# Editing a nanobody against the Act acyl carrier protein

The surface this nanobody covers is a patch of helices and loops where acidic side chains lie among aromatic ones. It belongs to the target, the acyl carrier protein of the Act minimal polyketide synthase from actinomycetes.

Target sequence: MLNSDDLRKAMIASAGEDESVVLDGEFEKTEFADLGFDSLALMETSSQLKREHGIVIPDETLWDFTTPEELLRWVNDNTAP

Starting nanobody: QVQLQESGGGLVQAGESLRLSCAASGGTFSIRRMGWFRQAPGKEREFVASISVRLGYTYAMDFVKGRFTISRDNSKNTLYLQMNSLKPEDTAVYYCAARLITEPPLPHWEFDYWGQGTQVTVSS

Computed backbone of the complex, before any changes:
């Protein structure tokens, strides 16, 4: 399944080399909007998860997430290894 | 046009419970998230909790976690807020809100449609 560290890595990769993006502590409870993640960054995160973990998230579901925690929960509820 | 109607408010004693309802009608297929806000006299309206319409995932402020539970009945397009262990500081007008489909994520406080509000008064 996917854990917080796996998701953190995908989100960091999606933010590129922007070192101001800090995803430590309780990052999964912080809203994507507050983390500076727009639709493009979320789509890149989804692409990273597909490449690294084989996880597919429909775009319309991706837009329903408020926080990384919701994304993580959906992945673990809707994808079997 | 989305229309929201709250009900279930009233006067209760501290420590008691109350369940608020919000019926949604008109154009509801576009709603992605519903939520509850509250506004005490002389204060700014504040976010309480929200729920994803399609996924049922909830997001709530720390000051109500463990006491308030948000839920939704998809078959009735009705949003609920179960409020347990009520305190006098929970006294406020409670508003139902709906957020429509959007591509970029929005902050927890940004909603498109609002109900008229229902008064909750908690006496000590």
């Amino acid at each position: 399944m996917l854990n917080s560290d796996d998701l953190r890595k995908a989100m960091i990769a999606s933010a590129g080399e922007d070192e101001s993006v800090v995803l430590d502590g309780e990052f999964e409870k912080t809203e994507f909007a507050d983390l500076g993640f727009d639709s493009l960054a979320l789509m890149e995160t989804s692409s990273q998860l597909k490449r690294e973990h084989g996880i597919v998230i429909p775009d319309e579901t991706l837009w329903d997430f408020t926080t990384p925690e919701e994304l993580l929960r959906w992945v673990n509820d809707n994808t079997a290894p | 046009q989305v229309q929201l109607q709250e009900s279930g408010g009233g006067l209760v004693q501290a420590g008691e419970s109350l369940r608020l309802s919000c019926a949604a009608s008109g154009g509801t297929f576009s709603i992605r998230r519903m939520g509850w806000f509250r506004q005490a006299p002389g204060k700014e309206r504040e976010f309480v909790a929200s729920i994803s319409v399609r996924l049922g995932y909830t997001y709530a402020m720390d000051f109500v976690k463990g006491r308030f539970t948000i839920s939704r009945d998809n078959s009735k397009n009705t949003l609920y807020l179960q409020m347990n262990s009520l305190k006098p500081e929970d006294t406020a007008v409670y508003y139902c809100a709906a957020r429509l489909i959007t591509e970029p994520p929005l902050p927890h406080w940004e909603f498109d449609y609002w109900g008229q509000g229902t008064q909750v008064t908690v006496s000590s």

Numbering runs sequentially along each chain and follows no antibody scheme. All structures and binding effects here come from computation, not measurement.

At the start, the binder's CDR1 loop pairs Arg33 with target Glu70. CDR2 pairs Arg54 with target Asp64 and lays Leu55 and Tyr57 against target Trp74, while CDR3 covers target Glu31, Phe32, Ala33 and Leu42. Each round edits the incumbent, the best design so far, and is judged against it.

## Round 1: S52G

Does S52G weaken or strengthen the binder's association with the target?

It weakens it, by prediction. Ser52, in the binder's CDR2, only grazes target Asp64, yet with glycine the complex cannot be modelled with confidence. So faint a contact hardly explains the loss; glycine may make the loop too flexible. The starting design remains the incumbent.

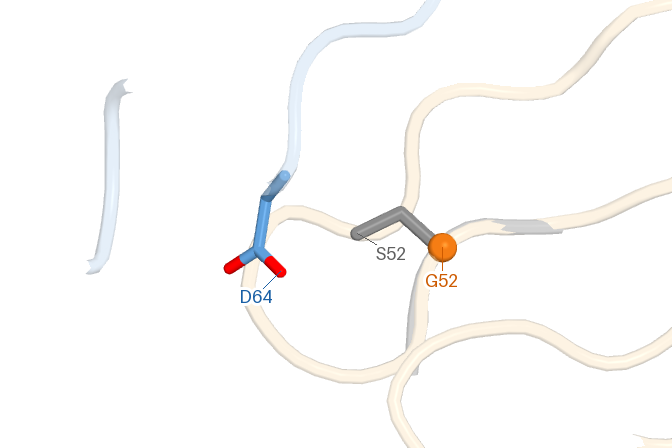
S52G laid onto the earlier pose near target Asp64, with the old side chain gray, the new residue orange and the target's residues blue. Only one of the repeated predictions is pictured each time, with dashes for its possible hydrogen bonds; the text follows the consensus of the predictions, so the two can differ.

## Round 2: Y57L/Y59I

What is the best estimate for Y57L/Y59I: stronger, weaker or preserved binding?

Weaker, by this estimate. In CDR2, Tyr57 rests against target Glu70, Arg73 and Trp74 and hydrogen-bonds to Asp77 and the Trp74 backbone. Binder Tyr59 hydrogen-bonds to target Glu31 and touches Thr67. The aliphatic replacements have neither rings nor hydroxyls, and no reliable pose emerges. Either edit could be responsible, and both are dropped.

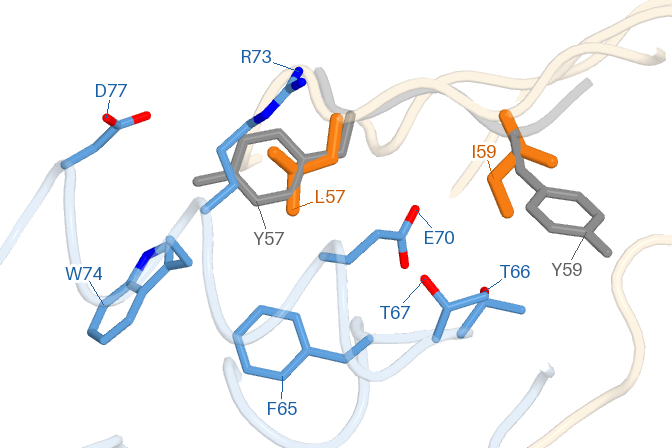
Y57L/Y59I with target residues including Thr67, Glu70, Arg73, Trp74 and Asp77.

## Round 3: L55F/H108R

Could L55F/H108R cost the binder some of its grip?

No, the predicted grip tightens. In CDR2, Phe55 keeps leucine's contacts with target Phe65 and Trp74 and extends to Thr61 and Asp64. In CDR3, His108 hydrogen-bonds to target Glu31, whereas Arg108 forms salt bridges with target Glu31 and Asp34. Binder Arg33 also gains a hydrogen bond to the target's Asp64 backbone.

A broader ring and a positive charge both plausibly suit this aromatic, acidic surface, though their contributions cannot be separated. Both edits carry forward.

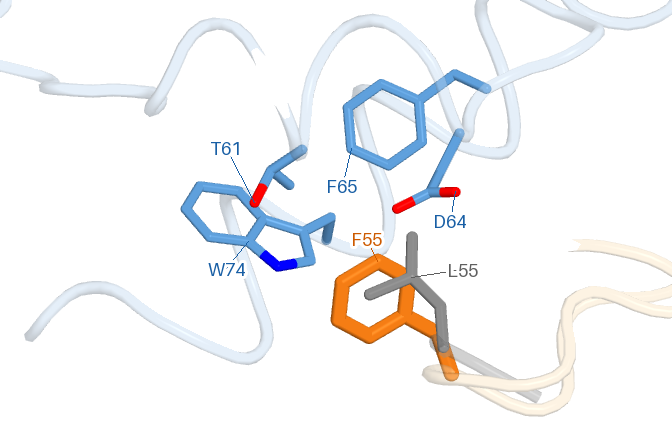
L55F among target Thr61, Asp64, Phe65 and Trp74.

## Round 4: P105T

Can I order P105T without worrying about losing binding?

No, binding is expected to drop. Pro105, in CDR3, nestles against target Phe32, Leu42 and Trp63. Threonine meets target Asp38 instead, and binder Arg54 loses its hydrogen bond to target Thr61. Proline's compact, nonpolar ring probably fits that hydrophobic cluster better, and it stays.

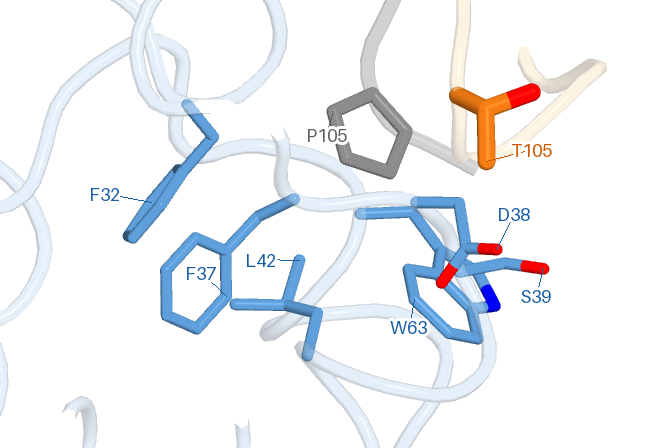
P105T with target Phe32, Asp38, Leu42 and Trp63.

## Round 5: Y57D/E103Y

Does Y57D/E103Y bind more tightly than the incumbent?

No, far less tightly in the prediction, with no dependable pose. The edits remove Tyr57 from the target helix bearing Glu70, Trp74 and Asp77, and replace CDR3's Glu103, which merely brushes target Trp63. Aspartate may be repelled by that helix's acids, although the new tyrosine could also interfere. Neither edit is kept.

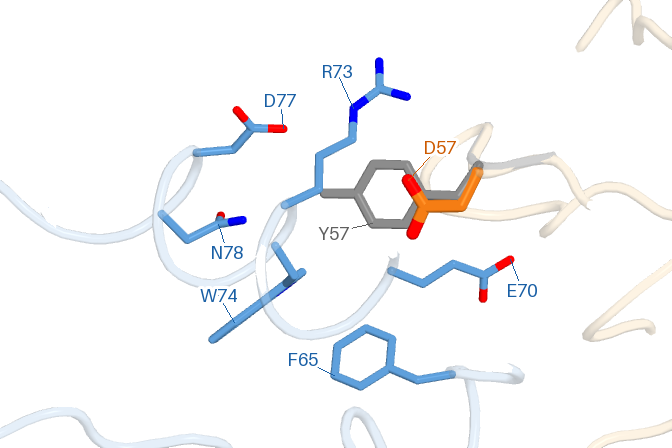
Y57D laid onto the earlier pose beside target Glu70, Arg73, Trp74 and Asp77.

## Round 6: P105F

Is it fair to say that P105F outperforms the incumbent?

No, it is computed to underperform. Phenylalanine lies against target Ser39 and gives up proline's contacts with Phe32, Leu42 and Trp63. Binder Arg32 picks up target Trp63 and Asp64, but binder Phe55 leaves target Phe65. Hydrophobicity alone seems unable to replace proline's shape, so the incumbent stands.

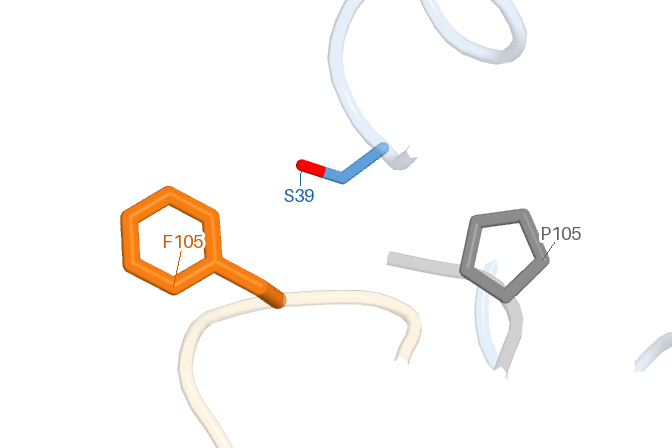
P105F near target Ser39, with the old binder laid onto the new pose.

## Round 7: S52I

Does S52I weaken or strengthen the association?

It strengthens the modelled association. Ser52 has no consistent partner in the incumbent, while isoleucine presses against target Asp64 and Glu70, probably filling space that serine leaves empty.

Other contacts adjust. Binder Tyr59 trades packing against target Glu31 for contact with Lys29, and the Pro105 backbone hydrogen-bonds to target Ser39. Binder Tyr57 lets go of target Glu70 and the Trp74 backbone. S52I joins the incumbent.

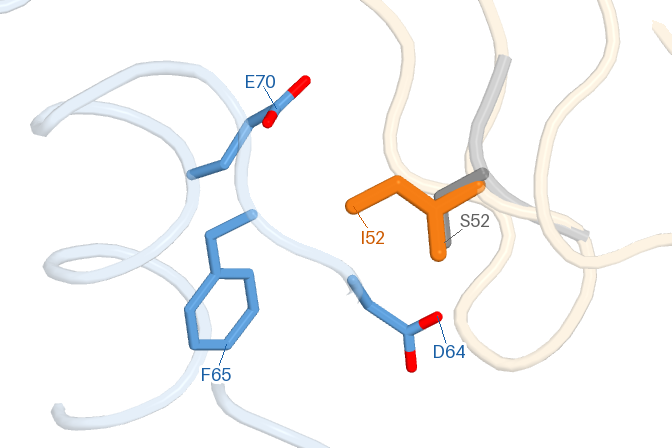
S52I beside target Asp64, Phe65 and Glu70.

## Round 8: I52R

At a best estimate, does I52R strengthen, weaken or preserve binding?

It weakens it greatly, by this estimate. Isoleucine's neighbours, target Asp64 and Glu70, look like natural partners for a positive charge, yet the arginine variant has no trustworthy placement. The space may be too tight for such a long side chain, whatever its charge. Ile52 stays.

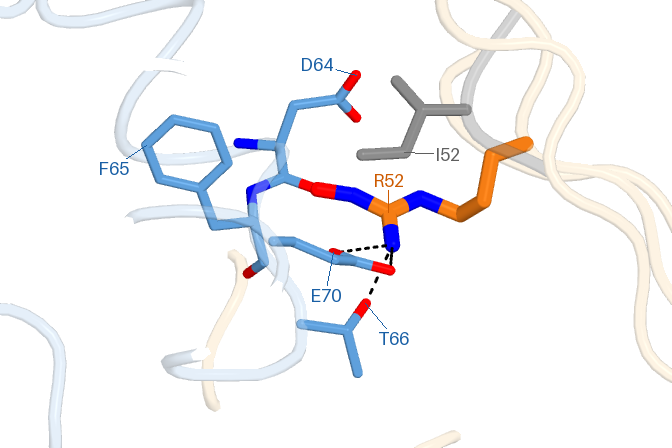
I52R with target Asp64, Phe65, Thr66 and Glu70.

## Round 9: R54W/P105H

Could R54W/P105H cost the binder some grip?

Yes, the predicted grip loosens sharply, and the pose becomes uncertain. Arg54 forms a salt bridge with target Asp64 and a hydrogen bond to Thr61, while binder Pro105 contacts target Ser39 and Trp63. Tryptophan removes the charge and histidine removes proline's backbone constraint. Either could matter, and both are discarded.

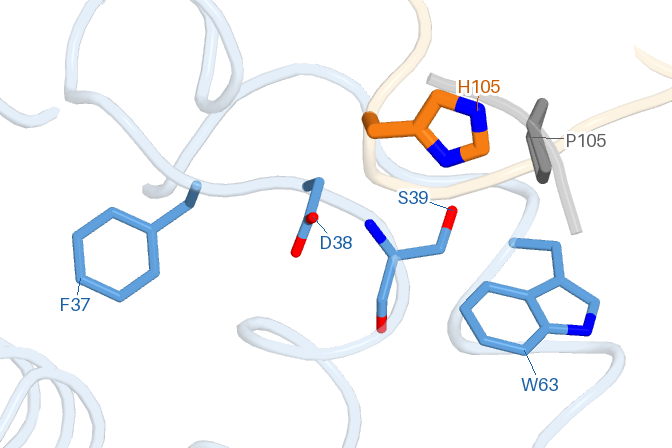
P105H laid onto the earlier pose near target Phe37, Asp38, Ser39 and Trp63.

## Round 10: Y57W

Can I order Y57W without fear of losing binding?

No, binding is expected to fall steeply. Tryptophan retains contact with target Arg73 and Trp74 and adds Glu70, but lacks tyrosine's hydrogen bond to Asp77. The pose shifts: binder Pro105 gains packing, while Ile52 parts from target Glu70 and Phe55 from target Thr61. The site seems to suit tyrosine's size and hydroxyl, so Tyr57 remains.

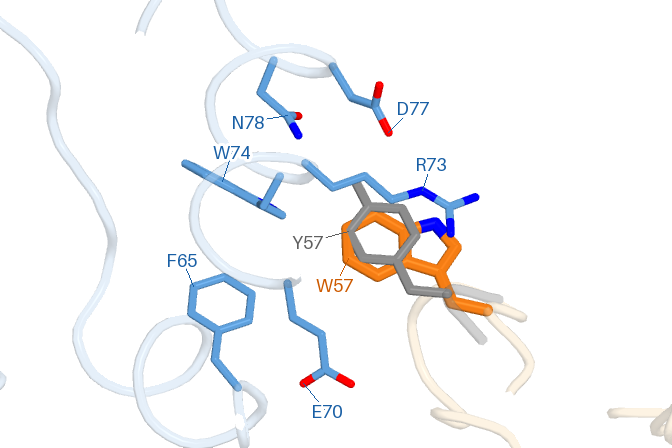
Y57W beside target Glu70, Arg73, Trp74 and Asp77.

## Round 11: I101L/P104T

Does I101L/P104T bind the target more tightly than the incumbent does?

Yes, more tightly, as modelled. In CDR3, Ile101 has no stable contact and Leu101 only skims target Glu60. Binder Pro104 rests on target Trp63, whereas Thr104 just brushes it and Ser39.

These light touches explain little, so the benefit may come from the loop resettling. Binder Arg99 gains a hydrogen bond to target Thr66, and Pro105 gains target Phe32 and Asp38, although Tyr59 loses target Lys29 and Thr67. The edits carry forward as a pair.

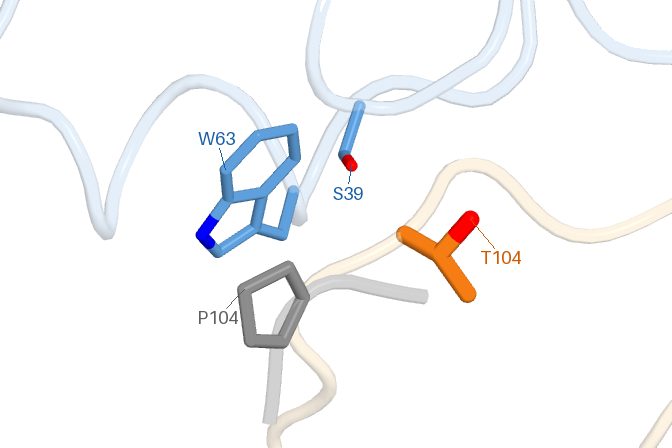
P104T near target Ser39 and Trp63.

## Round 12: P105T/L106Y

Is it accurate to say that P105T/L106Y outperforms the incumbent?

No, it underperforms in the prediction. Pro105 now spans target Phe32, Asp38, Ser39, Leu42 and Trp63, of which threonine keeps only Leu42. Binder position 106 scarcely reaches target Thr66 with either side chain, and binder Glu103 loses target Trp63. The result echoes P105T alone, though L106Y may contribute. Neither is retained.

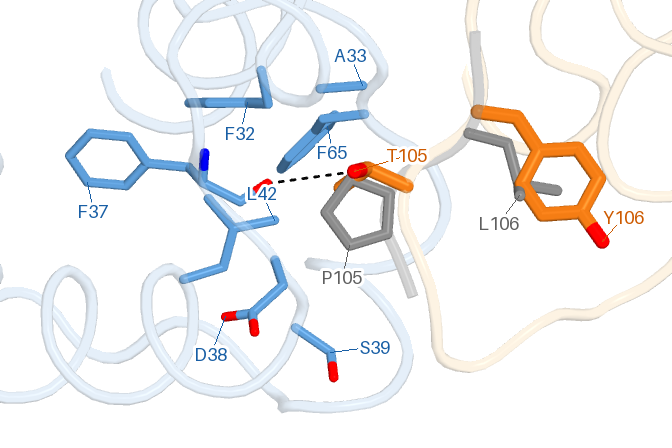
P105T/L106Y with target residues including Phe32, Asp38, Ser39 and Leu42.

## Round 13: I52S/F55L

Does I52S/F55L weaken or strengthen the association?

It weakens the computed association greatly. Both CDR2 positions revert to their starting residues. Serine only grazes target Asp64 and misses Glu70, while leucine keeps target Asp64, Phe65 and Trp74 but misses Thr61. Binder Tyr57 regains target Glu70, and Pro105 loses target Trp63. The smaller pair probably underfills the interface, so Ile52 and Phe55 stay.

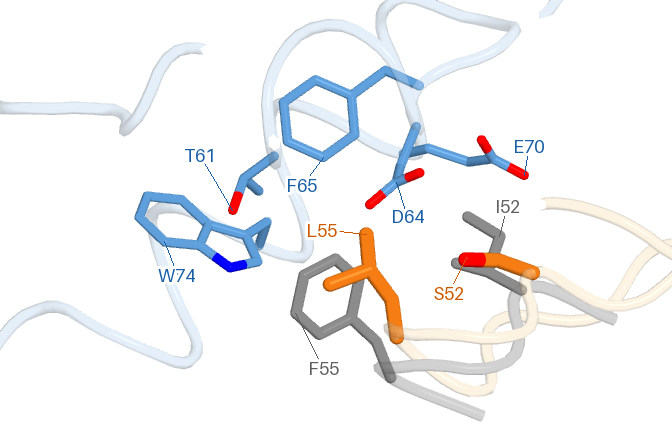
I52S/F55L among target Thr61, Asp64, Phe65, Glu70 and Trp74.

## Round 14: I52L/F55T

Is I52L/F55T estimated to strengthen, weaken or preserve binding?

It weakens it severely, by this estimate, leaving no convincing pose. Threonine is unlikely to cover target Thr61, Asp64, Phe65 and Trp74 as phenylalanine does. Leucine branches differently from isoleucine and may fit less well against target Asp64 and Glu70, but it is not tested alone. The incumbent is unchanged.

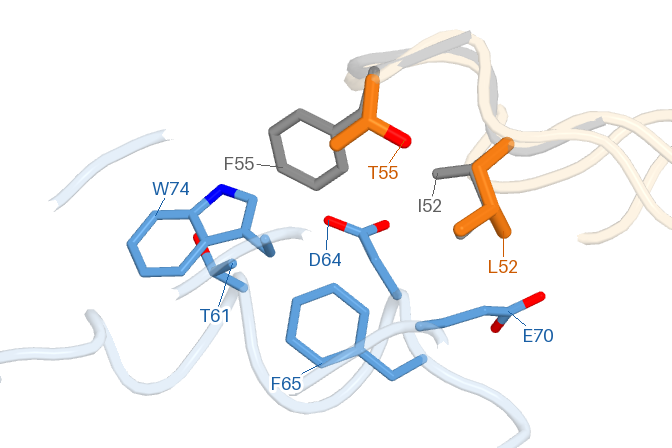
I52L/F55T laid onto the earlier pose with target Thr61, Asp64, Phe65, Glu70 and Trp74.

## Round 15: P107L

Could P107L cost the binder part of its hold?

Yes, the modelled hold loosens a great deal. Pro107, in CDR3, touches target Ala33. Leucine adds target Phe32 and Asp38 and a backbone hydrogen bond with Ala33, and CDR2 gains contacts too. However, binder Arg99, Glu103 and Pro105 lose target Thr66, Trp63 and Phe32, respectively. Proline may support a loop shape worth more than the added contacts, and it stays.

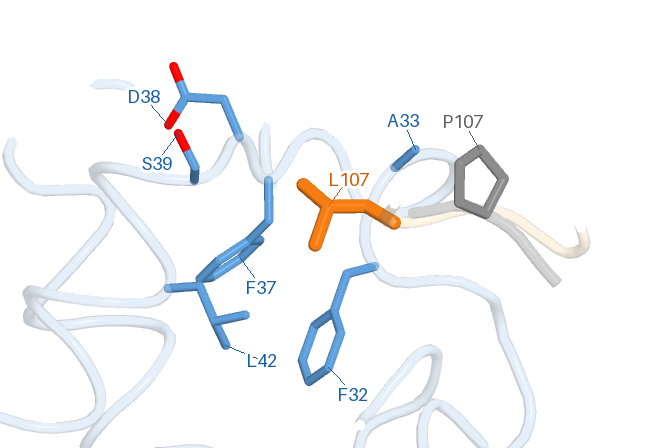
P107L near target Phe32, Ala33 and Asp38, with the old binder laid onto the new pose.

## Round 16: R108A

Can I order R108A and count on keeping binding?

No, binding is predicted to drop. Alanine preserves the backbone hydrogen bond to target Glu31 but loses arginine's salt bridge and packing there. Binder Tyr59 regains target Thr67, which apparently does not compensate. This suggests that the long, positive side chain itself contributes, and Arg108 is kept.

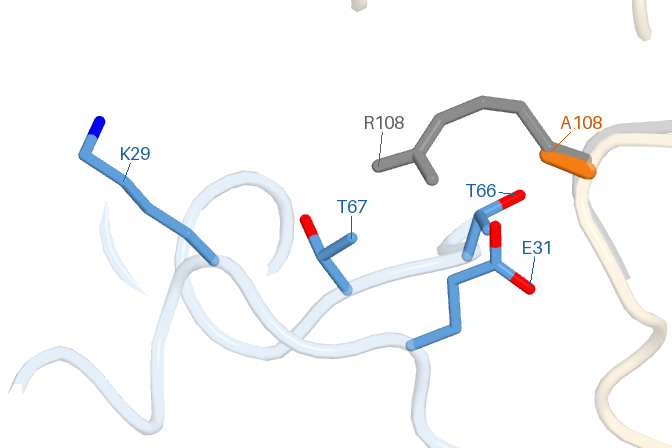
R108A with target Lys29, Glu31, Thr66 and Thr67.

## Round 17: W109T

Does W109T bind more tightly than the incumbent?

Yes, it is predicted to bind more tightly. Trp109, in CDR3, makes only glancing contact with target Glu31, and threonine has no lasting contact at all. The contacts do not explain the gain, though a smaller residue might let the loop settle more easily. W109T is adopted.

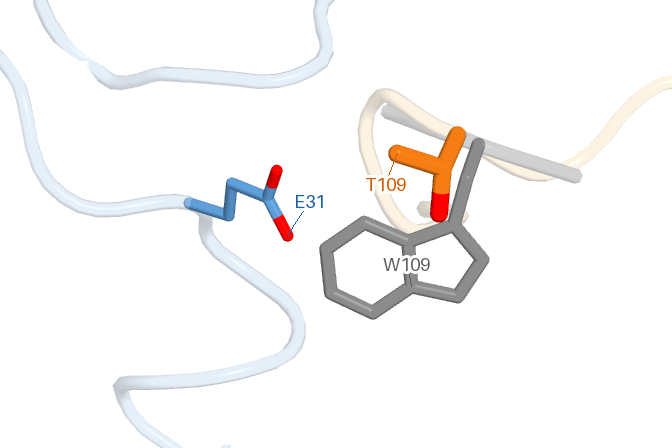
W109T near target Glu31.

## Which design comes out best?

The last incumbent carries S52I/L55F/I101L/P104T/H108R/W109T. It is predicted to be far better than the start, and its interface is modelled with confidence.

Final nanobody: QVQLQESGGGLVQAGESLRLSCAASGGTFSIRRMGWFRQAPGKEREFVASIIVRFGYTYAMDFVKGRFTISRDNSKNTLYLQMNSLKPEDTAVYYCAARLLTETPLPRTEFDYWGQGTQVTVSS

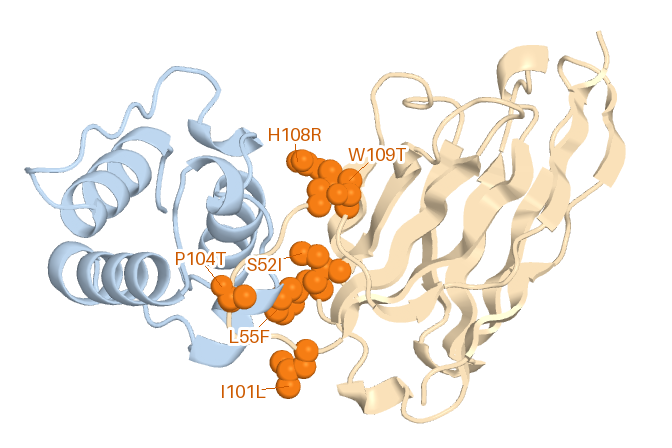
The whole final complex, with the target pale blue, the binder pale orange and the side chains that differ from the start as orange spheres.

## What does this target want from a binder?

The predictions favor positive charges placed where they can reach the target's acids. Binder Arg32 pairs with target Glu60 and Asp64, Arg33 with target Glu70, Arg54 with target Asp64, and Arg108 with target Glu31. Binder Arg99 adds a hydrogen bond to target Thr66. Of these arginines, only Arg108 is tested alone.

In CDR2, they favor closely fitted packing: isoleucine at 52 against target Asp64 and Glu70, phenylalanine at 55 over target Phe65 and Trp74, and tyrosine at 57 along target Arg73 and Trp74 with a hydrogen bond to Asp77. In CDR3, they favor prolines at 105 and 107, the Leu101 and Thr104 pair, and threonine over tryptophan at 109.

The binder changes they advise against are glycine or arginine at 52, shrinking 52 and 55 together, tryptophan at 57, alanine at 108, and replacing Pro105 or Pro107. On this surface, complementary charge and extra contacts appear to help only when the side chain also fits the space and the shape of its loop.